# Antibody variants against a bacterial helix-turn-helix protein

The target is a bacterial helix-turn-helix domain-containing protein: MNKYTVDFKHQAVMHYYRIRSQQLTAEAFRMSRTHLRRWIAAYEHGGLAALEHPQAMADKKTNPFI

The starting antibody Fv, numbered sequentially along its heavy (H:) and light (L:) chains, is: VH: QITLKESGPTLVKPTQTLTLTCTFSGFSLSDPFLAVSWIRQPPGKALEWLASIGSKDEKNYNPSLKSRLTVTKDTSKNQVVLTMTNMDPVDTATYYCARLRGLYADYWGQGTLVTVSS VL: DIQMTQSPSSLSTSVGDRVTITCRASQDKDEDLAWYQQKPGKAPKLLIYDADTLQSGVASRFSGSGSGTDFTFTISSLQPEDVATYFCQQTRDAPLTFGQGTKLEIK

Folding the sequences together gives this model.
Amino acid sequence: MNKYTVDFKHQAVMHYYRIRSQQLTAEAFRMSRTHLRRWIAAYEHGGLAALEHPQAMADKKTNPFI
Amino acid sequence: QITLKESGPTLVKPTQTLTLTCTFSGFSLSDPFLAVSWIRQPPGKALEWLASIGSKDEKNYNPSLKSRLTVTKDTSKNQVVLTMTNMDPVDTATYYCARLRGLYADYWGQGTLVTVSS
Amino acid sequence: DIQMTQSPSSLSTSVGDRVTITCRASQDKDEDLAWYQQKPGKAPKLLIYDADTLQSGVASRFSGSGSGTDFTFTISSLQPEDVATYFCQQTRDAPLTFGQGTKLEIK
């Protein structure tokens, strides 16, 4: 079940980069820090496209190219 | 190759304003997840974060020093400038610029020692 | 602000020994922690981010573990070039905060 749109994910990640606080961003967006941390990691590896395909860079610990 | 280098005065008198320039290459401040940050280290002491600036001119300051700090950038020159007002001998430190990925610093400049004394 | 406390503050041991350094955060950090190495007169170098992920080009003898408030940094077999100060940094929330450092020396 897909709870979040790409636009919502993108807005949350950009808010994080503006204030550089996971906690305050998660509170402002009324969401879990766990989802936010996943989206930040995805965005840092694959940009906007990775938010459209949330599993593209989901496990960088098993990806030797990151 | 990613590099950063600090430049500016090494000796400043108390009350003067310090201006430091970070010149970087090998990456762009157009990527939202990257930032350039200023971090200082007094001799023999812990690192202290000062400020950062990101691709859309997002500026973040250490709250304890915010009234004294200004960070700006010139994207065309790959430069970031820190201004710190009302310098005091306790501000004597090595000043680094570093690239942030999110909140960790993956590349650092060599640092420049700034001594504040009469 | 989130305080980071390292232990020990200094450590002297022999080449080939296993080295363990701990870092405690004043607040829960999940896996949002980095480790740095700083040799005398040099800039810090990132070794580990996300508590246990090695930065590219870092030797495999370095490792990290932990989550929440308690984190551990390990050198599996100390080499002469590992003489440095090591410090942690929480990476969850600005302001960025760093541990006070652990000075590592060889006996």
């Amino acid at each position: 079940m897909n709870k979040y749109t790409v636009d919502f994910k993108h807005q949350a990640v950009m808010h994080y980069y503006r204030i550089r606080s996971q906690q305050l961003t998660a509170e402002a967006f009324r969401m879990s820090r766990t989802h936010l941390r996943r989206w930040i990691a995805a965005y840092e590896h694959g940009g906007l496209a990775a938010l459209e395909h949330p599993q593209a860079m989901a496990d960088k610990k098993t990806n030797p190219f990151i | 190759q990613i590099t950063l280098k600090e430049s500016g005065p090494t000796l400043v008198k108390p009350t003067q304003t310090l201006t430091l320039t970070c010149t970087f290459s090998g990456f762009s401040l157009s990527d939202p997840f990257l930032a350039v940050s200023w971090i200082r280290q007094p001799p023999g002491k812990a690192l202290e974060w000062l400020a950062s600036i990101g691709s859309k001119d997002e500026k973040n300051y250490n709250p304890s020093l915010k009234s004294r700090l200004t960070v700006t950038k010139d994207t065309s020159k790959n430069q970031v400038v820190l201004t710190m007002t009302n310098m005091d001998p306790v501000d004597t430190a090595t000043y680094y610029c570093a690239r942030l990925r999110g909140l960790y610093a993956d590349y650092w400049g060599q640092g420049t020692l700034v001594t504040v004394s009469s | 602000d989130i305080q980071m406390t390292q232990s020990p503050s200094s450590l002297s041991t022999s080449v080939g020994d296993r080295v363990t350094i701990t870092c405690r955060a004043s607040q829960d950090k999940d896996e949002d922690l980095a480790w740095y190495q700083q040799k005398p007169g040099k800039a810090p170098k990132l070794l580990i981010y996300d508590a246990d992920t090695l930065q590219s080009g870092v030797a495999s003898r370095f490792s990290g573990s932990g989550s929440g408030t308690d984190f551990t940094f390990t050198i599996s077999s100390l080499q002469p070039e590992d003489v440095a100060t090591y410090f942690c940094q929480q990476t969850r929330d600005a302001p960025l905060t760093f541990g006070q450092g652990t000075k590592l020396e060889i006996k």

All structures and outcomes here are computed predictions, not measurements.

## Variant 1: L:R92->V

My guess, going by the prediction, is that L:R92->V strengthens binding. In CDR-L3, L:R92 makes a backbone-to-backbone hydrogen bond with target Q22 and rests against target Q22 and R33, bringing two positive charges together. Valine keeps the bond and the packing, so relief of repulsion is a likely explanation. Elsewhere, H:L103 gains contact with target Y16, and L:D32 packs against target R37. This variant becomes the incumbent, the design on which the next replacement is made.

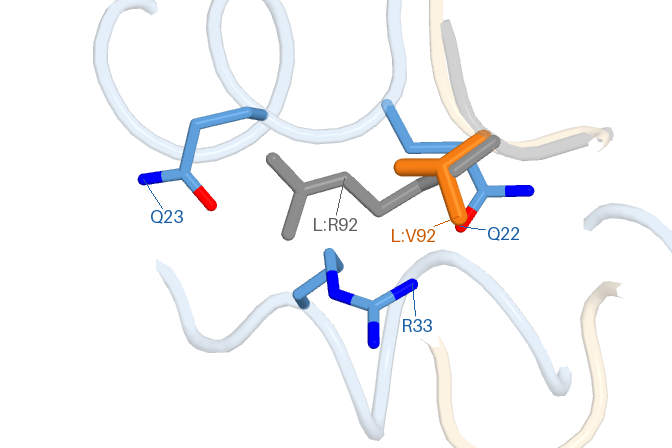
L:R92->V, with the old side chain in gray, the new one in orange, and target Q22, Q23 and R33 in blue. Throughout, dashed lines are the polar contacts of just the one model drawn; the discussion ignores those that don't recur across predictions.

## Variant 2: L:D93->N

Per the model, L:D93->N probably lowers affinity sharply. This CDR-L3 aspartate hydrogen-bonds to target S21 and to the backbone of target Q22 and Q23. With asparagine, the complex cannot be placed reliably. The two side chains are similar in size, which suggests that the charged carboxylate matters as a hydrogen-bond acceptor. The incumbent stays.

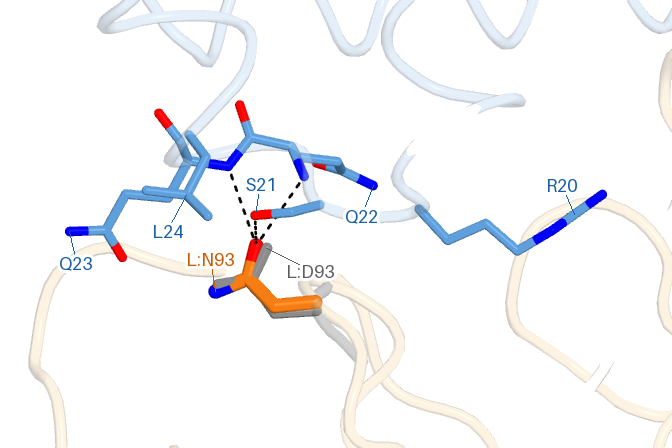
L:D93->N beside target R20, S21, Q22, Q23 and L24.

## Variant 3: L:V92->I

Under L:V92->I, predicted affinity goes down steeply. Valine fits against target Q22 and R33, whereas isoleucine yields no dependable binding geometry. Its extra carbon may crowd a tight space, though there are no trustworthy new contacts to confirm this. L:V92 is retained.

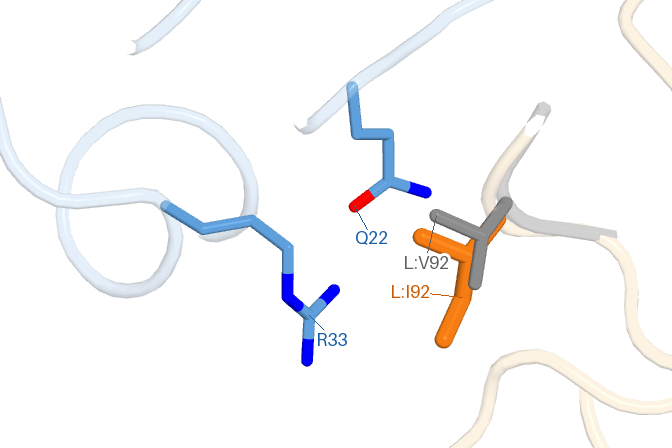
L:V92->I beside target Q22 and R33.

## Variant 4: L:V92->T

I expect from the prediction that L:V92->T leaves binding about unchanged. Threonine keeps the backbone bond and packing with target Q22 but no longer lies against target R33. The packing of H:L103 on target Y16 and of L:D32 on target R37 also lapses. A small, uncharged side chain shaped like valine appears to be enough here. The incumbent keeps valine.

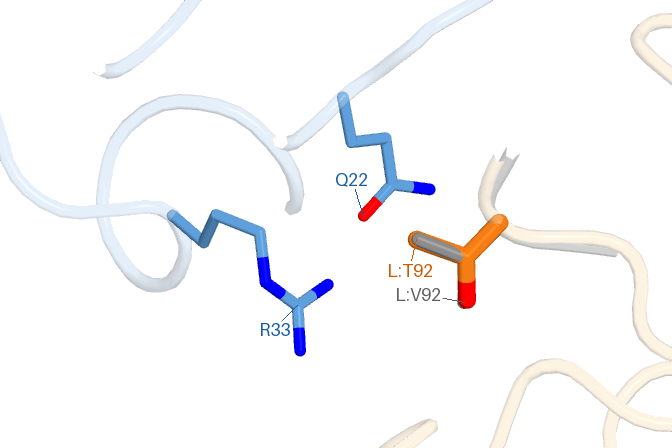
L:V92->T beside target Q22 and R33.

## Variant 5: H:N60->F

Per the model, H:N60->F probably causes a large drop in affinity. In CDR-H2, H:N60 hydrogen-bonds to the backbone of target R18. A phenylalanine side chain cannot make that bond and needs more room. Either could explain why no convincing complex emerges. The replacement is dropped.

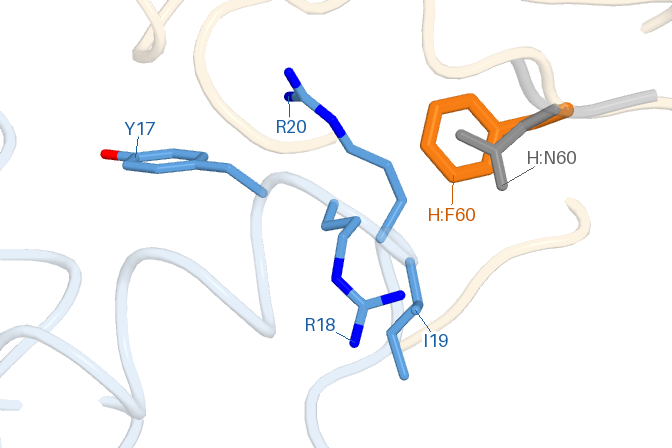
H:N60->F beside target Y17, R18, I19 and R20.

## Variant 6: L:D93->S

Under L:D93->S, computed affinity falls a long way. Where aspartate bonds to the target stretch from S21 to Q23, serine leaves the binding mode uncertain. It is shorter than aspartate and, like asparagine, neutral, so polarity alone seems insufficient at this position. L:D93 stays.

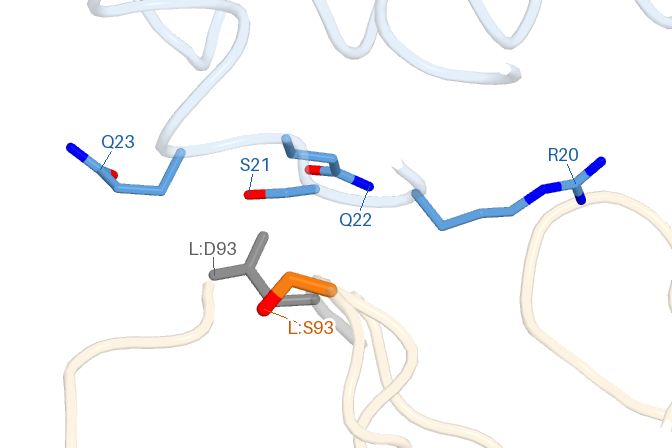
L:D93->S laid onto the earlier design's pose, with target R20, S21, Q22 and Q23.

## Variant 7: H:R101->Y

My reading of the prediction is that H:R101->Y greatly weakens binding. This CDR-H3 arginine only grazes target E44, yet the tyrosine variant has no reliable placement. So slight a contact does not explain the loss; arginine may support the loop's shape or attract the glutamate from a distance. The incumbent is unchanged.

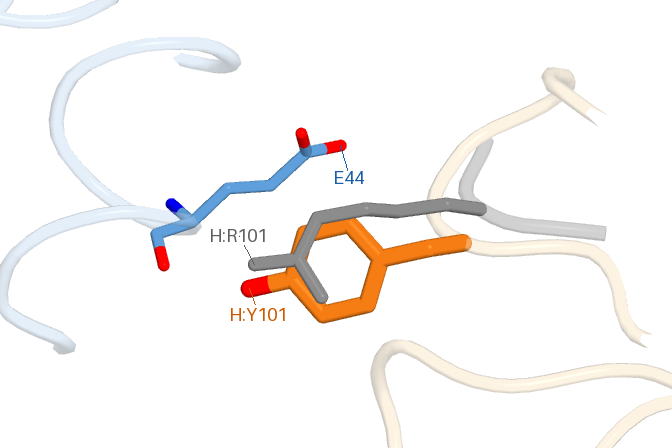
H:R101->Y laid onto the earlier design's pose, with target E44.

## Variant 8: H:F33->V

Per the model, H:F33->V probably boosts affinity. In CDR-H1, phenylalanine lies against the target's helical residues Y17 and E44, while its backbone hydrogen-bonds to target R20. Valine keeps all of this and also meets target Y43, which H:P32 stops touching. The backbone of H:L34 gains a bond to target R20, suggesting that a smaller side chain lets the loop settle more snugly. This variant becomes the incumbent.

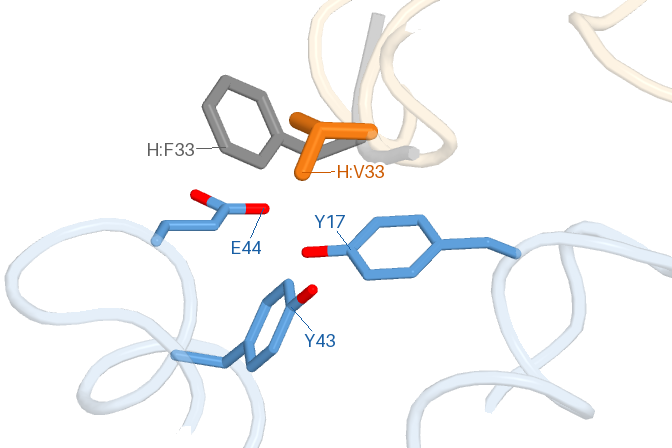
H:F33->V beside target Y17, Y43 and E44.

## Variant 9: H:A35->S

Under H:A35->S, predicted affinity goes down. Alanine and serine alike make only marginal contact with target R20 from CDR-H1. The visible difference lies elsewhere, as H:N60 loses its bond to the backbone of target R18. The added hydroxyl may disturb the arrangement of neighbouring residues. Alanine is kept.

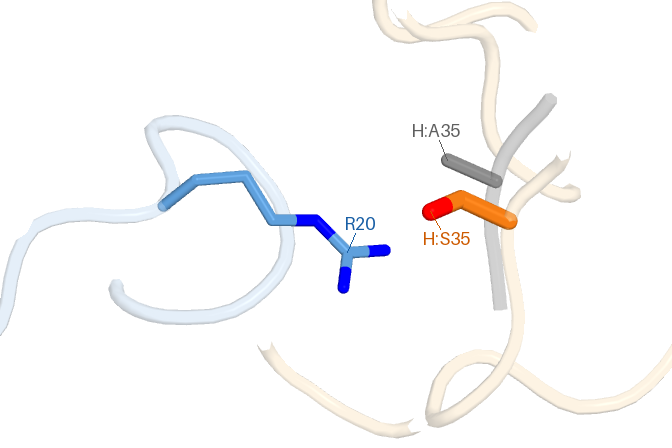
H:A35->S beside target R20.

## Variant 10: H:N60->F with H:V33 present

I expect from the calculation that H:N60->F greatly weakens binding in this incumbent too. The ring leans on target R20, but the bond to the backbone of target R18 is gone and the antibody shifts. H:E58 leaves target R18, H:L103 leaves target Y16, and the L:T91 backbone loses a bond to target Q22. Bulk here seems to disrupt both chains' contacts. H:N60 stays.

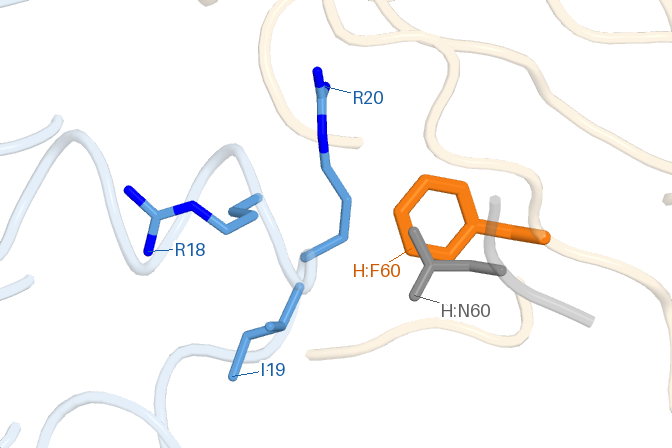
H:N60->F beside target R18, I19 and R20.

## Variant 11: H:R101->N

Per the model, H:R101->N probably lowers affinity severely. Asparagine, like tyrosine, gives no credible bound arrangement, and arginine's faint touch on target E44 again falls short of an explanation. Both a large and a small neutral residue fare badly, which hints at a need for arginine's charge or reach. The incumbent stands.

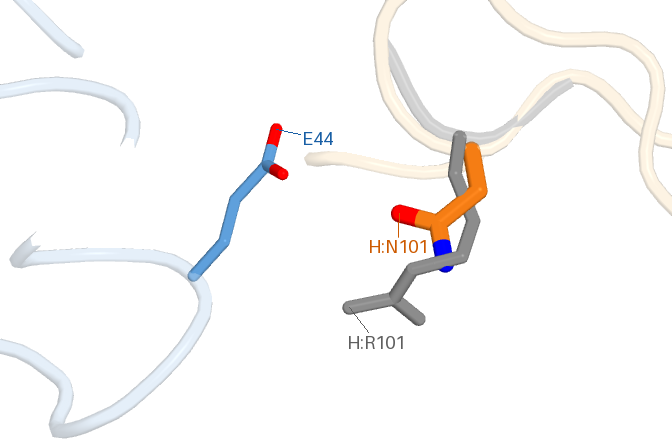
H:R101->N laid onto the earlier design's pose, with target E44.

## Variant 12: H:E58->Y

Under H:E58->Y, modelled affinity goes up. In CDR-H2, glutamate rests against target R18 without forming a salt bridge. Tyrosine meets the same residue, and its flat ring plausibly offers arginine a better packing surface. A salt bridge also appears between L:D52 and target K61 and may contribute. This variant becomes the incumbent.

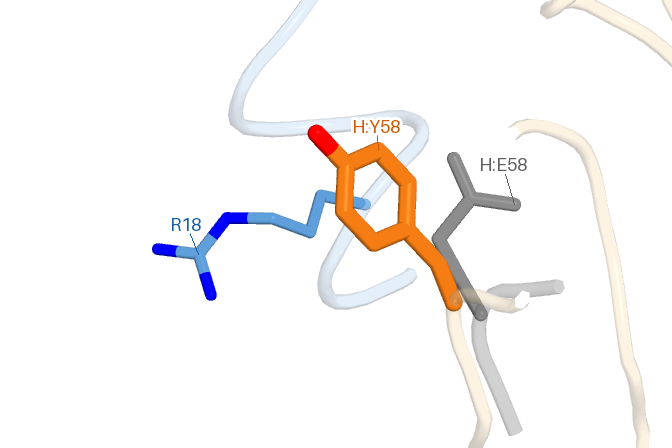
H:E58->Y beside target R18.

## Variant 13: H:G102->K

My guess from the model is that H:G102->K weakens binding. The backbone bond from this CDR-H3 position to target R20 survives, and lysine adds contacts with target I40 and E44. However, H:L103 parts from target Y16, and the bridge between L:D52 and target K61 breaks. Fitting a long side chain here may cost more than its contacts return. Glycine is retained.

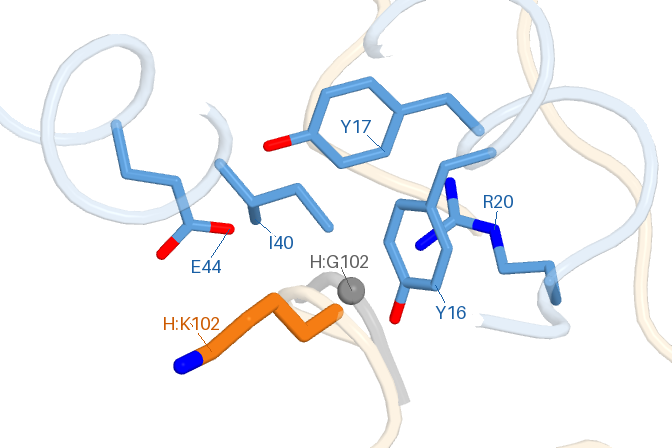
H:G102->K beside target Y16, Y17, R20, I40 and E44.

## Variant 14: L:V92->L

Per the model, L:V92->L probably lowers affinity. Leucine makes the same backbone bond to target Q22 and touches target Q22 and R33 as valine does, so the contacts do not explain the difference. Taken with isoleucine and threonine, the result suggests a preference for small side chains. The incumbent keeps valine.

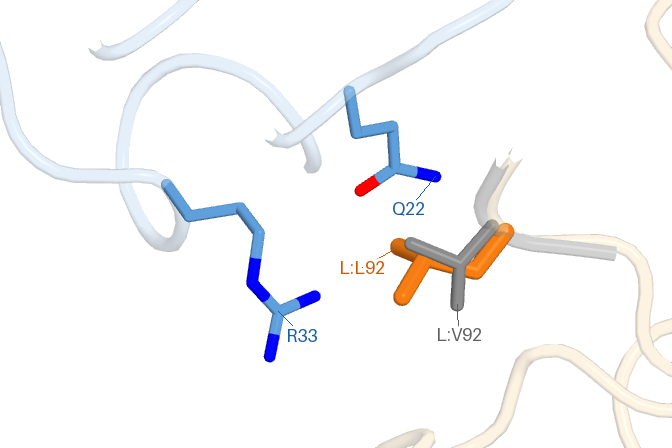
L:V92->L beside target Q22 and R33.

## Variant 15: L:K29->V

Under L:K29->V, predicted affinity rises. Neither residue does more than brush target R33 from CDR-L1, but L:Q27 and L:D93 gain hydrogen bonds to target Q23. Removing a positive charge near the target's arginine may help, as may a subtle resettling of the light-chain loops. This variant becomes the incumbent.

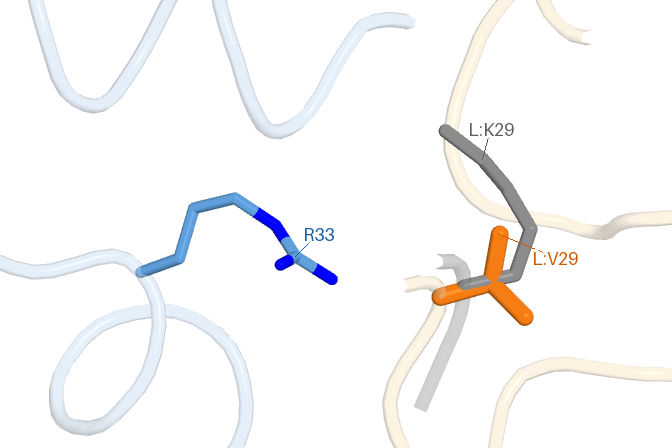
L:K29->V beside target R33.

## Variant 16: L:A94->T

My reading of the prediction is that L:A94->T leaves binding much the same. Threonine preserves this CDR-L3 position's backbone-to-backbone bond with target R20, adds a bond to that backbone and packs against the residue. Meanwhile, the newly gained bonds from L:Q27 and L:D93 to target Q23 disappear, along with L:D93's packing there. The gains and losses seem to cancel, and alanine stays.

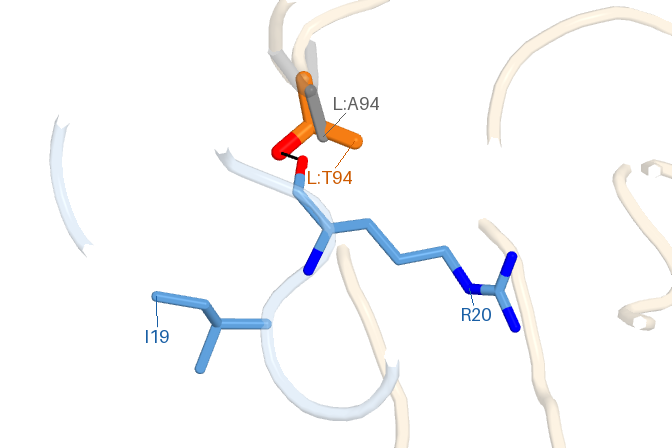
L:A94->T beside target I19 and R20.

## Variant 17: H:V33->H

Per the model, H:V33->H probably reduces affinity by a wide margin. Histidine keeps the contacts with target Y17 and E44 and the backbone bond to target R20 but, like phenylalanine, misses target Y43. That alone hardly explains so large a drop. A ring may fit poorly here, and a polar one may also be costly to bury. H:V33 remains.

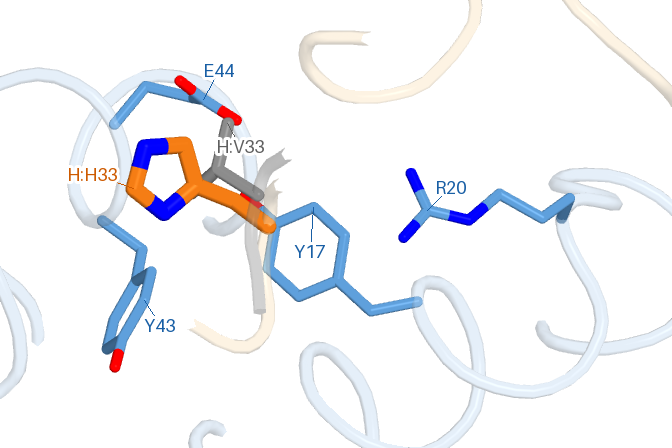
H:V33->H beside target Y17, R20, Y43 and E44.

## Variant 18: L:D30->W

Under L:D30->W, computed affinity goes down sharply. This CDR-L1 aspartate forms salt bridges with target R33 and R37, a helical turn apart. Tryptophan lies against both but cannot balance their charge, the likely source of the loss. The antibody also shifts, and L:Q27 and L:D93 lose contacts with target Q23. The replacement is not kept.

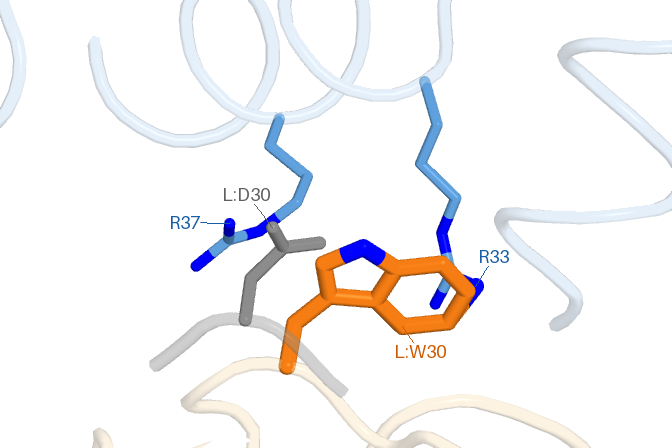
L:D30->W beside target R33 and R37.

## The final design

The best design is variant 15, carrying H:F33->V/H:E58->Y/L:K29->V/L:R92->V. It is predicted to bind far better than the start, and its interface is modelled with confidence.

Its sequence is: VH: QITLKESGPTLVKPTQTLTLTCTFSGFSLSDPVLAVSWIRQPPGKALEWLASIGSKDYKNYNPSLKSRLTVTKDTSKNQVVLTMTNMDPVDTATYYCARLRGLYADYWGQGTLVTVSS VL: DIQMTQSPSSLSTSVGDRVTITCRASQDVDEDLAWYQQKPGKAPKLLIYDADTLQSGVASRFSGSGSGTDFTFTISSLQPEDVATYFCQQTVDAPLTFGQGTKLEIK

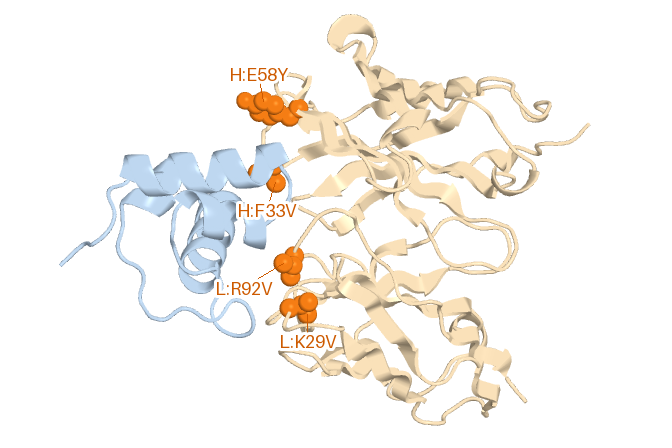
The whole final complex, with the target in pale blue, the binder in pale orange and the side chains that differ from the start as orange spheres.

## What this target wants from a binder

The predictions favor a network of hydrogen bonds around the target's R20–S21 loop and the helix ends flanking it. Target R20 bonds to the backbones of H:P32, H:V33, H:L34, H:G102 and L:A94, with H:L103 packed alongside. On either side, the preferred residues are asparagine at H:60, for the backbone of target R18, and aspartate at L:93, for target S21 to Q23.

Opposite target R33 and R37, the predictions favor the acidic run of L:D30, L:E31 and L:D32, with small uncharged neighbours: valine at L:29 and valine or threonine at L:92. For packing, they favor compact valine at H:33 against target Y17, Y43 and E44, and aromatic tyrosine at H:58 against target R18.

They disfavor neutral replacements for L:D30 or L:D93, positive charge at L:29 or L:92, larger side chains at L:92, and rings at H:33 or H:60. They also favor leaving H:A35, H:R101 and H:G102 alone, even though these offer the target little or no side-chain contact.